# Minibinder design against a bacterial pyrophosphokinase

The target is bacterial 2-amino-4-hydroxy-6-hydroxymethyldihydropteridine pyrophosphokinase.

Target sequence: MILIGLGANLPSEHGTPAQTLEVAKNHLIENKVQVLASSRTWLSSPVPYSEDQPWYANAVIAVKTDLYPAPLLALLQDIEADFGRVRTVKDAPRILDLDLLAYNDEVMASEYLTLPHPRLHERAFVLKPLMEITQEWVHPYLNKTLMGMIRDLDPKQKTTPLAKGEEYRVAG

Starting binder sequence: MTLRELVDELALAIIKYKEDPTPENEEEALKRIEKVVEKIAKSKDPKEIYEDFLRRVAKTLFYKKKVRRLMKELKKYLQ

Predicted structure:
Amino acid sequence: MILIGLGANLPSEHGTPAQTLEVAKNHLIENKVQVLASSRTWLSSPVPYSEDQPWYANAVIAVKTDLYPAPLLALLQDIEADFGRVRTVKDAPRILDLDLLAYNDEVMASEYLTLPHPRLHERAFVLKPLMEITQEWVHPYLNKTLMGMIRDLDPKQKTTPLAKGEEYRVAG
Amino acid sequence: MTLRELVDELALAIIKYKEDPTPENEEEALKRIEKVVEKIAKSKDPKEIYEDFLRRVAKTLFYKKKVRRLMKELKKYLQ
């Protein structure tokens, strides 16, 4: 199972952060990365919490591709670059984050590529959407079940699904 | 090295160059592109799966005449 995490917290030319994630999935499809399953969009508070920072929209997808891990990571970075940054804000964060979370049972670490993603097991905004795609996923390095990793989450992480028809909101 | 291994090395070199665009990292990426083209010319392995990736790599470094020449050679083998 090849897993990609999507994240956005700023409006873009594509609309709300949730709409940005949908456009990002289309960019993957255009690059011959087939989306097999997609979680709902989830809303996540920043950590550490800040009233001044908007909440993140996050999703997880399972994909099929002929690309190996390093070329796939390079494609994800090209797509992130195509979405760019908010030009009116100095040192602005990226409009879109794409993370390679897992690539089948591959366990690897190099200077620029670590699989599974080194933080995925600590992130509610990854694990909770992933639960919507599969309940039986086992971390190939830690040998932990998805439910086990969710149980171990820091409870300070606030993550909730975006309801159908609900507008994406900045905290407050 | 296999074609897959050379393509993986190229991908990592491009990632490094994008994160830290020094002349040294650019030259490493150019060396890796050349090695991939040379291997494709000699290999019977499936190579069409890399075409889109190599086009994106070439766009990253497109202003170099060497890259345009290498991509022209590559098209001979990526029908």
């Amino acid at each position: 199972m090849i897993l990609i995490g999507l994240g956005a917290n700023l409006p873009s030319e594509h609309g709300t952060p949730a709409q940005t994630l949908e456009v990002a999935k289309n960019h993957l499809i255009e690059n011959k990365v087939q989306v097999l399953a997609s979680s709902r969009t989830w809303l996540s508070s920043p950590v550490p919490y800040s009233e001044d920072q908007p909440w993140y929209a996050n999703a997880v997808i399972a994909v099929k591709t002929d690309l190996y891990p390093a070329p796939l990571l390079a494609l994800l970075q090209d797509i992130e670059a195509d979405f760019g940054r908010v030009r009116t804000v100095k040192d602005a964060p990226r409009i879109l984050d794409l993370d390679l979370l897992a690539y089948n049972d591959e366990v690897m670490a190099s200077e620029y590529l670590t699989l599974p993603h080194p933080r995925l097991h600590e992130r509610a905004f990854v694990l909770k959407p992933l639960m919507e795609i599969t309940q039986e996923w086992v971390h190939p390095y830690l040998n932990k079940t998805l439910m086990g990793m969710i149980r171990d989450l820091d409870p300070k992480q606030k993550t909730t699904p975006l309801a159908k028809g609900e507008e994406y909101r900045v905290a407050g | 090295m296999t074609l897959r291994e050379l393509v993986d090395e190229l991908a990592l070199a491009i990632i490094k160059y994008k994160e830290d665009p020094t002349p040294e990292n650019e030259e490493e990426a150019l060396k890796r592109i050349e090695k991939v083209v040379e291997k494709i010319a000699k290999s019977k392995d499936p190579k069409e799966i890399y075409e889109d990736f190599l086009r994106r790599v070439a766009k990253t470094l497109f202003y170099k005449k060497k890259v345009r020449r290498l991509m022209k050679e590559l098209k001979k083998y990526l029908q």

All structures and binding outcomes here come from computational prediction, and none has been measured.

## Binder helix 1 and target Y68

The first variant changes R to A at position 4 and D to E at position 8, both in binder helix 1. R4 rests against target Y68, while D8 only grazes target Y68, A70 and P71. Judged against the parent (the best design so far), the pair confers greatly diminished predicted binding. No reliable pose emerges. Losing arginine's long side chain from the aromatic ring is a possible cause, but the changes cannot be separated.

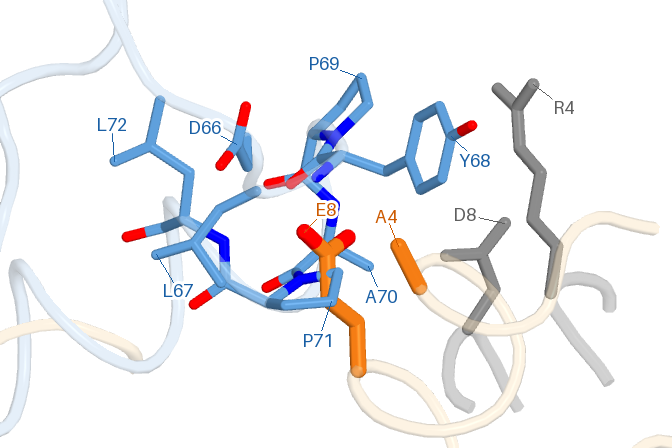
R to A at position 4 and D to E at position 8, overlaid on the parent's pose near target Y68, A70 and P71, with old side chains gray, new ones orange and target residues blue. Here and below, any dashes link polar atoms that lie close in one sampled model; the text goes by what most predictions agree on, which may be fewer bonds.

The next variant changes only R to Q at position 4, the residue on target Y68. The predicted affinity is severely compromised, again without a dependable pose. Glutamine is shorter and uncharged, so arginine's reach or charge probably matters here.

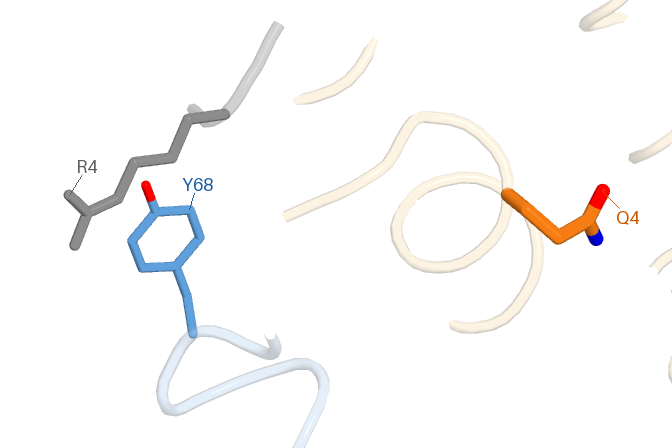
R to Q at position 4, overlaid on the parent's pose beside target Y68.

## The target helix and its surroundings

Now take I to T at position 15, in helix 1, with R to K at position 56, in helix 3. I15 lies against target L73, A74, Q77 and Y112. R56 hydrogen-bonds to target N31, touches L75 and forms a salt bridge with D78. The predicted effect is strongly unfavorable, and the binder cannot be placed with confidence. Either change could be responsible: threonine brings a hydroxyl to a largely nonpolar patch, and lysine offers fewer hydrogen bonds than arginine.

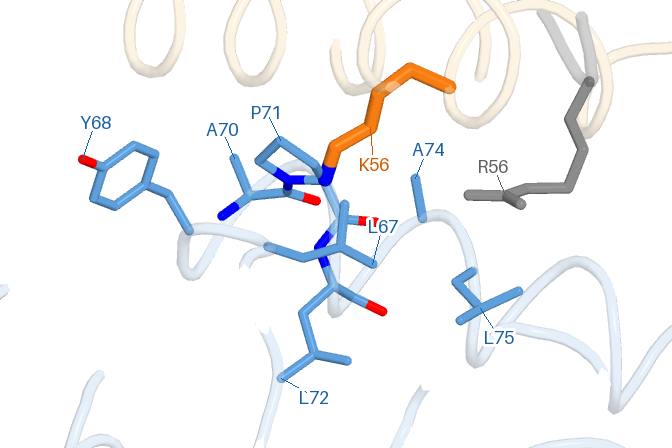
R to K at position 56, overlaid on the parent's pose near target P71, A74 and L75.

Binder Y63 sits in a loop and has no consistent target contact. Given Y to H at position 63, the binder is predicted to bind better, and this variant becomes the parent. H63 makes no consistent contact either, so the contacts do not explain the gain.

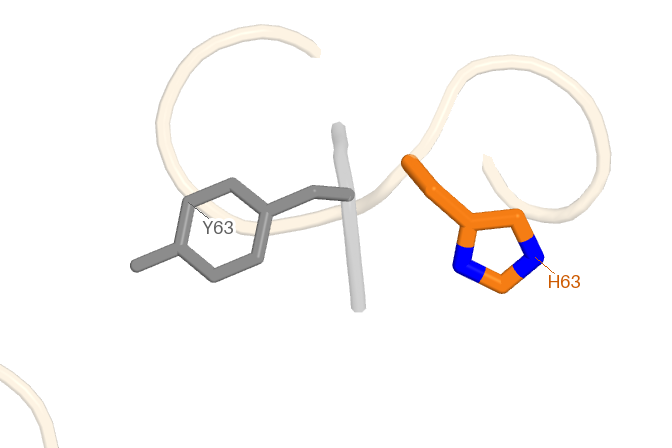
Y to H at position 63, with no target residue near enough to draw.

The next variant combines R to Q at position 4 with K to E at position 44. R4 still lies on target Y68, and K44 is a loop residue without lasting target contact. Together they confer much weaker predicted binding, with no trustworthy pose. The glutamine was damaging alone earlier, so this says little about position 44.

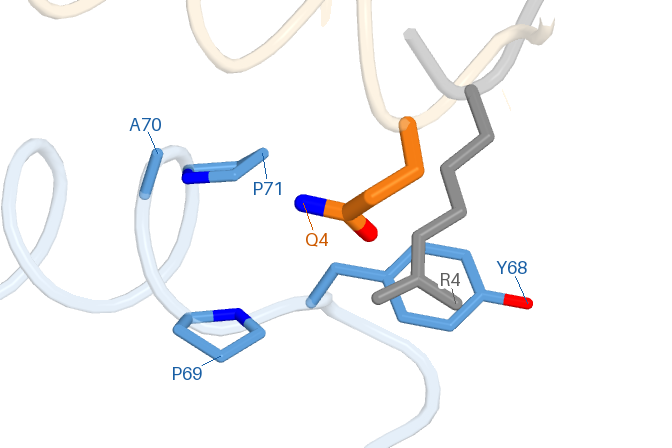
R to Q at position 4, overlaid on the parent's pose near target Y68 and P69.

Consider I to A at position 15 with E to A at position 19. Both helix 1 residues touch target Y112, and I15 also covers L73, A74 and Q77 of the target helix. The modelled affinity falls sharply, and the pose is unresolved. Two alanines probably leave too little surface to cover this patch.

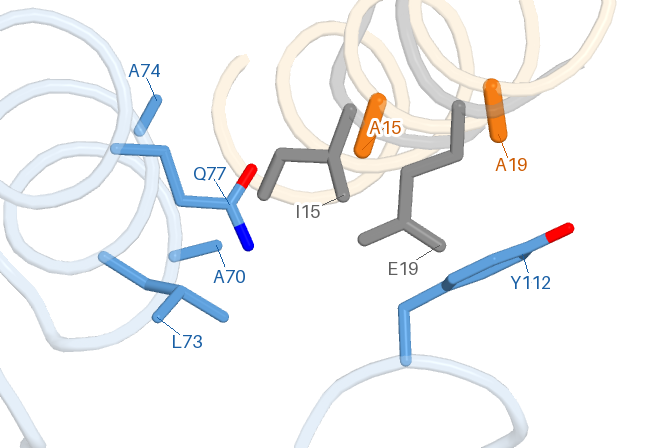
I to A at position 15 and E to A at position 19, overlaid on the parent's pose near target L73, A74, Q77 and Y112.

In helix 3, a variant makes I to L at position 49 and R to K at position 56. I49 touches target D66, while R56 lies against target L75 and pairs with D78. The prediction is strongly unfavorable. L49 keeps its contact, but K56 only brushes target N31, L75 and D78, and the salt bridge is gone. Positive charge alone seems insufficient, although the leucine may share the blame.

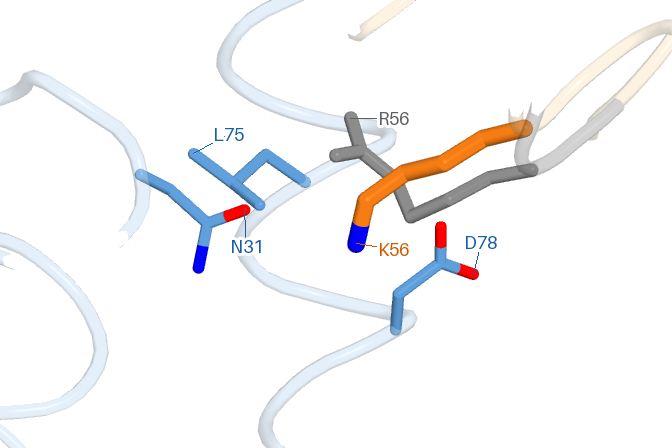
R to K at position 56 beside target N31, L75 and D78.

Next come R to A at position 4 and R to S at position 56, replacing the arginines on target Y68 and on target L75 and D78. The binder will likely bind far worse. No credible pose is found, perhaps because short side chains withdraw support from both helices at once.

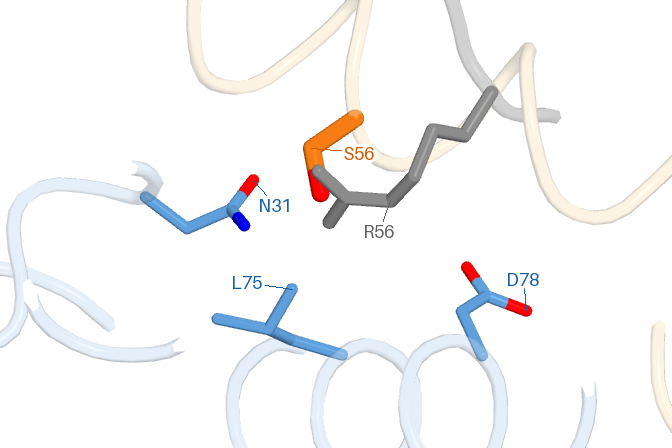
R to S at position 56, overlaid on the parent's pose near target N31, L75 and D78.

Binder L12, in helix 1, touches target A70. Judged against the parent, L to W at position 12 confers greatly diminished predicted binding. The tryptophan keeps A70 and also reaches target Y112 and L113. More contact need not mean a better fit, and the bulky ring may crowd the neighboring interface.

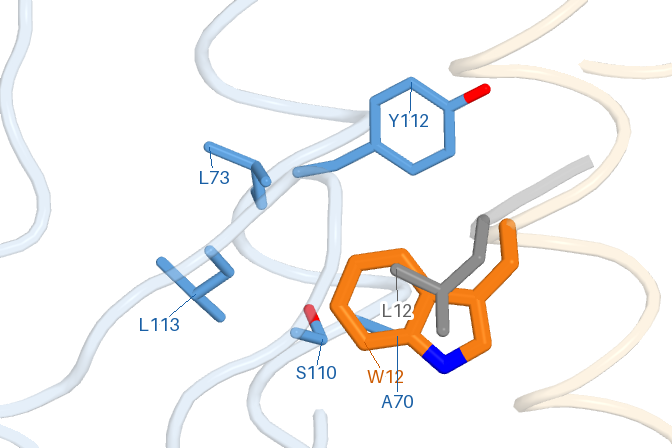
L to W at position 12 near target A70, Y112 and L113.

## The target loop from D66 to Y68

This variant changes L to F at position 3, in helix 1, and A to G at position 58, in the loop after helix 3. Neither old residue has a persistent target contact. The predicted affinity is improved, and the variant becomes the parent. F3 still lacks steady contact and G58 only skims target L67, but the pose shifts.

Binder R4 now reaches target P69, V7 meets target Y68, and D8 hydrogen-bonds to the backbone of target A70. The I15 contact with target Q77 is lost, as are the I49 contact with target D66 and a salt bridge from binder D52 to target K32. Glycine's flexibility may allow this reseating, but neither change is tested alone.

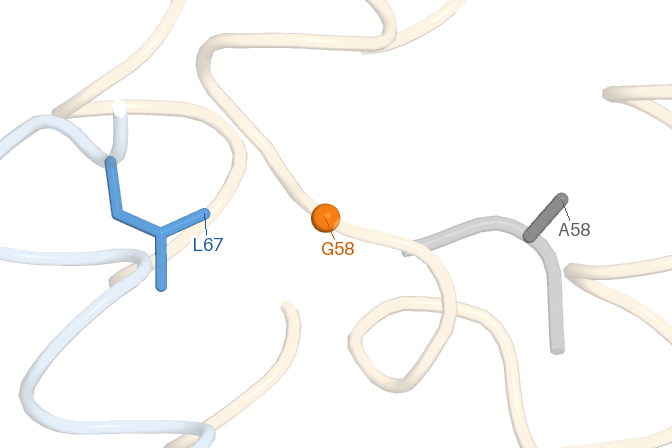
A to G at position 58 beside target L67, with the old binder overlaid on the new pose.

Now take A to S at position 11 with R to M at position 56. A11, in helix 1, sits against target A70 and P71. In the shifted pose, R56 hydrogen-bonds to the backbone of target D66, lies against Y68 and shares a backbone-to-backbone hydrogen bond with it. The computed effect is strongly unfavorable. S11 keeps its neighbors, but M56 touches target P71 instead, and binder R55 moves from target D66 to L67. New contacts from V7 to target P71 and I15 to target Q77 do not compensate. Lost hydrogen bonds or a poorly satisfied serine hydroxyl could explain this.

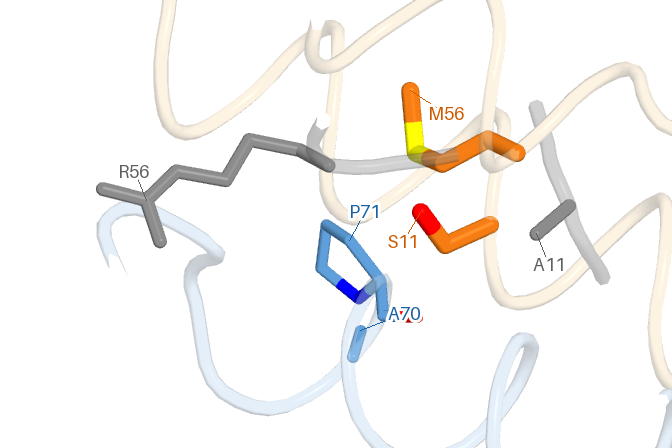
R to M at position 56 and A to S at position 11 near target A70 and P71, with the old binder overlaid on the new pose.

## Target Y112 and the helix beside it

The next variant makes K to R at position 16 and T to A at position 60. K16, in helix 1, forms a salt bridge with target E111 and leans on Y112, while loop residue T60 touches target L75. The binder is expected to bind far worse. Both replacements keep the same partners, so the contacts leave the loss unexplained.

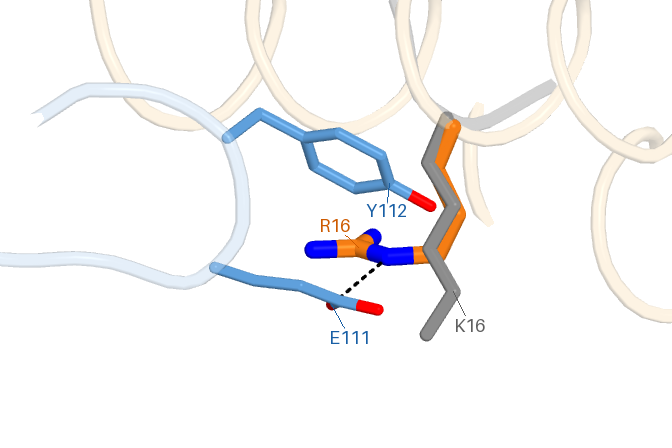
K to R at position 16 beside target E111 and Y112.

Another variant pairs E to D at position 19 with T to V at position 60. E19 only grazes target Q77 and Y112, and T60 touches target L75. The pair confers essentially no change in predicted binding, and the parent stays. D19 rests against target Y112 and hydrogen-bonds to it, while V60 moves to target A74. The effects may be small or may cancel.

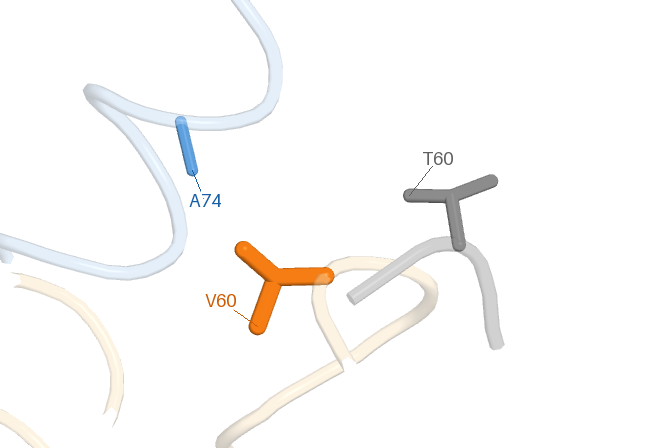
T to V at position 60 beside target A74, with the old binder overlaid on the new pose.

Consider D to F at position 8 with H to R at position 63. D8 touches target A70 and hydrogen-bonds to its backbone, whereas H63 has no regular partner. The predicted affinity is badly compromised. F8 touches target A70 and M108 and R63 reaches target D78, but the hydrogen bond disappears and binder R4 loses target P69. Backbone near the start of a helix often needs a hydrogen-bond acceptor, which may be why aspartate suits this site.

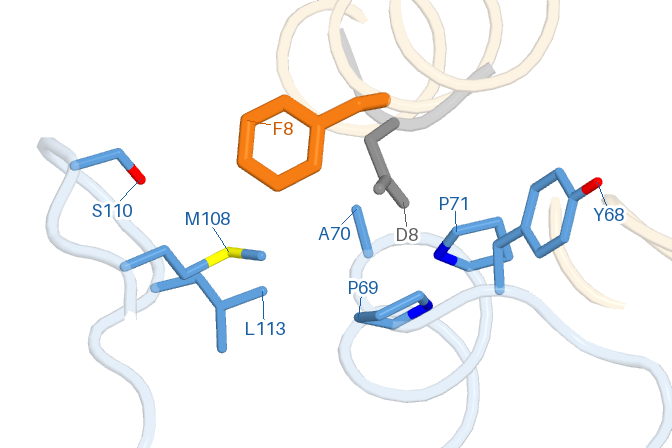
D to F at position 8 near target P69, A70 and M108.

Next are I to V at position 15 and R to A at position 55. I15 spans target L73, A74 and Y112, and R55, in helix 3, lies against target D66. The prediction is strongly unfavorable. V15 retains only A74, and A55 scarcely reaches target D66 and L67. Both shorter side chains appear to leave gaps.

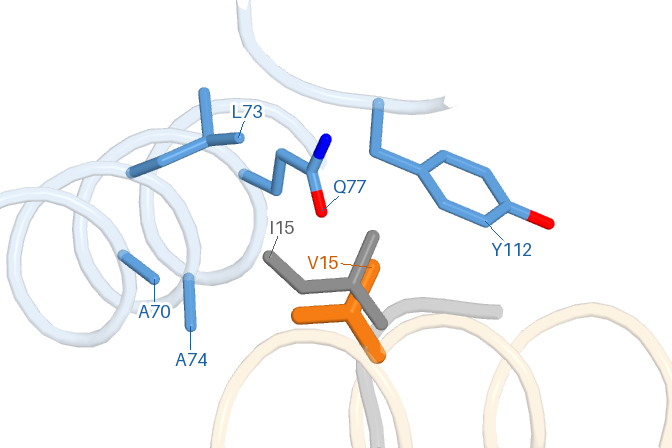
I to V at position 15 near target L73, A74 and Y112.

## Around target P71

This variant changes A to V at position 11 and I to E at position 15. A11 sits on target A70 and P71, and I15 on target L73, A74 and Y112. The binder will likely bind far worse, and no convincing pose results. Valine may crowd a close fit, and glutamate would put charge against nonpolar surface.

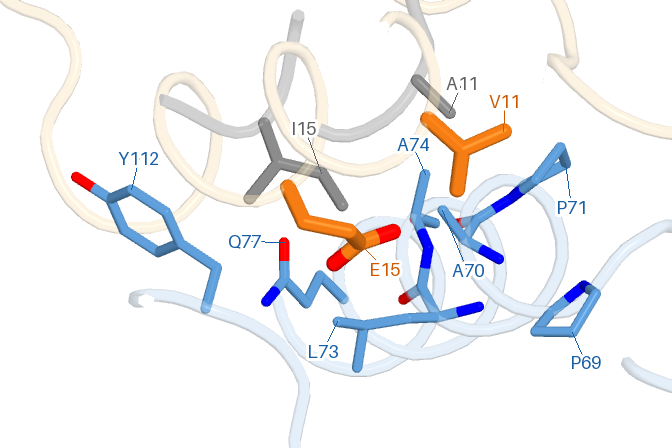
I to E at position 15 and A to V at position 11, overlaid on the parent's pose near target A70, P71, L73, A74 and Y112.

Now combine E to D at position 19 with V to M at position 57, in helix 3. E19 has only glancing contact with target Q77 and Y112, as V57 does with target L67 and P71. The pair confers improved predicted binding and is carried forward. D19 again hydrogen-bonds to target Y112, and M57 settles against target P71. Binder F3 gains target Y68, I15 regains target Q77, and T60 meets target A74. Since D19 brought no net gain alongside V60, methionine's longer nonpolar reach is a plausible contributor, though it is not isolated.

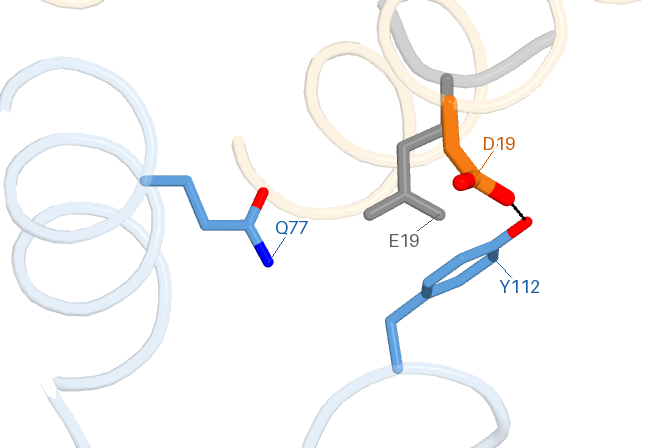
E to D at position 19 beside target Q77 and Y112.

## What the target asks of a binder

That variant is the best design overall. It carries F3, D19, M57, G58 and H63, has a confidently modelled interface, and is predicted to bind far better than the starting binder.

Final binder sequence: MTFRELVDELALAIIKYKDDPTPENEEEALKRIEKVVEKIAKSKDPKEIYEDFLRRMGKTLFHKKKVRRLMKELKKYLQ

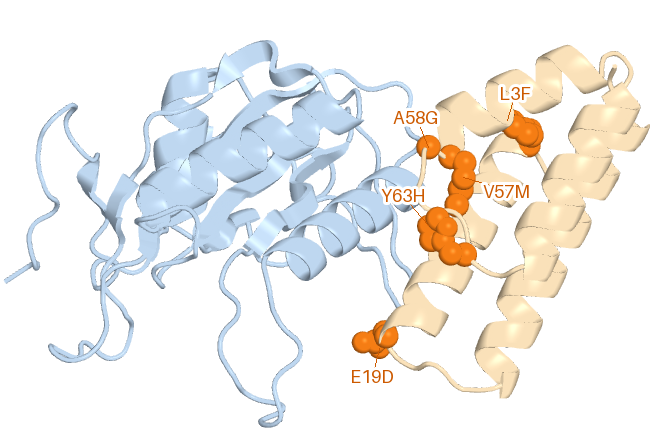
The final complex, with the target pale blue, the binder pale orange and side chains that differ from the start as orange spheres.

The predictions favor a nonpolar center along the target helix: small A11 against target A70 and P71, moderately sized L12 on A70, M57 on P71, and I15 spanning L73, A74, Q77 and Y112. At one edge, binder F3, R4 and V7 surround target Y68, with R4 also pairing with target E106. Nearby, D8 and R56 hydrogen-bond to the target backbone. At the other edge, the favored design pairs binder K16 with target E111, K18 with target D78 and D19 with target Y112.

The clearest things to avoid, from single changes, are glutamine at position 4 and tryptophan at position 12. Paired changes also argue against replacing R56, making I15 smaller or more polar, enlarging A11 or giving up the hydrogen bond from D8. Throughout, the predictions favor well-fitted side chains over added bulk.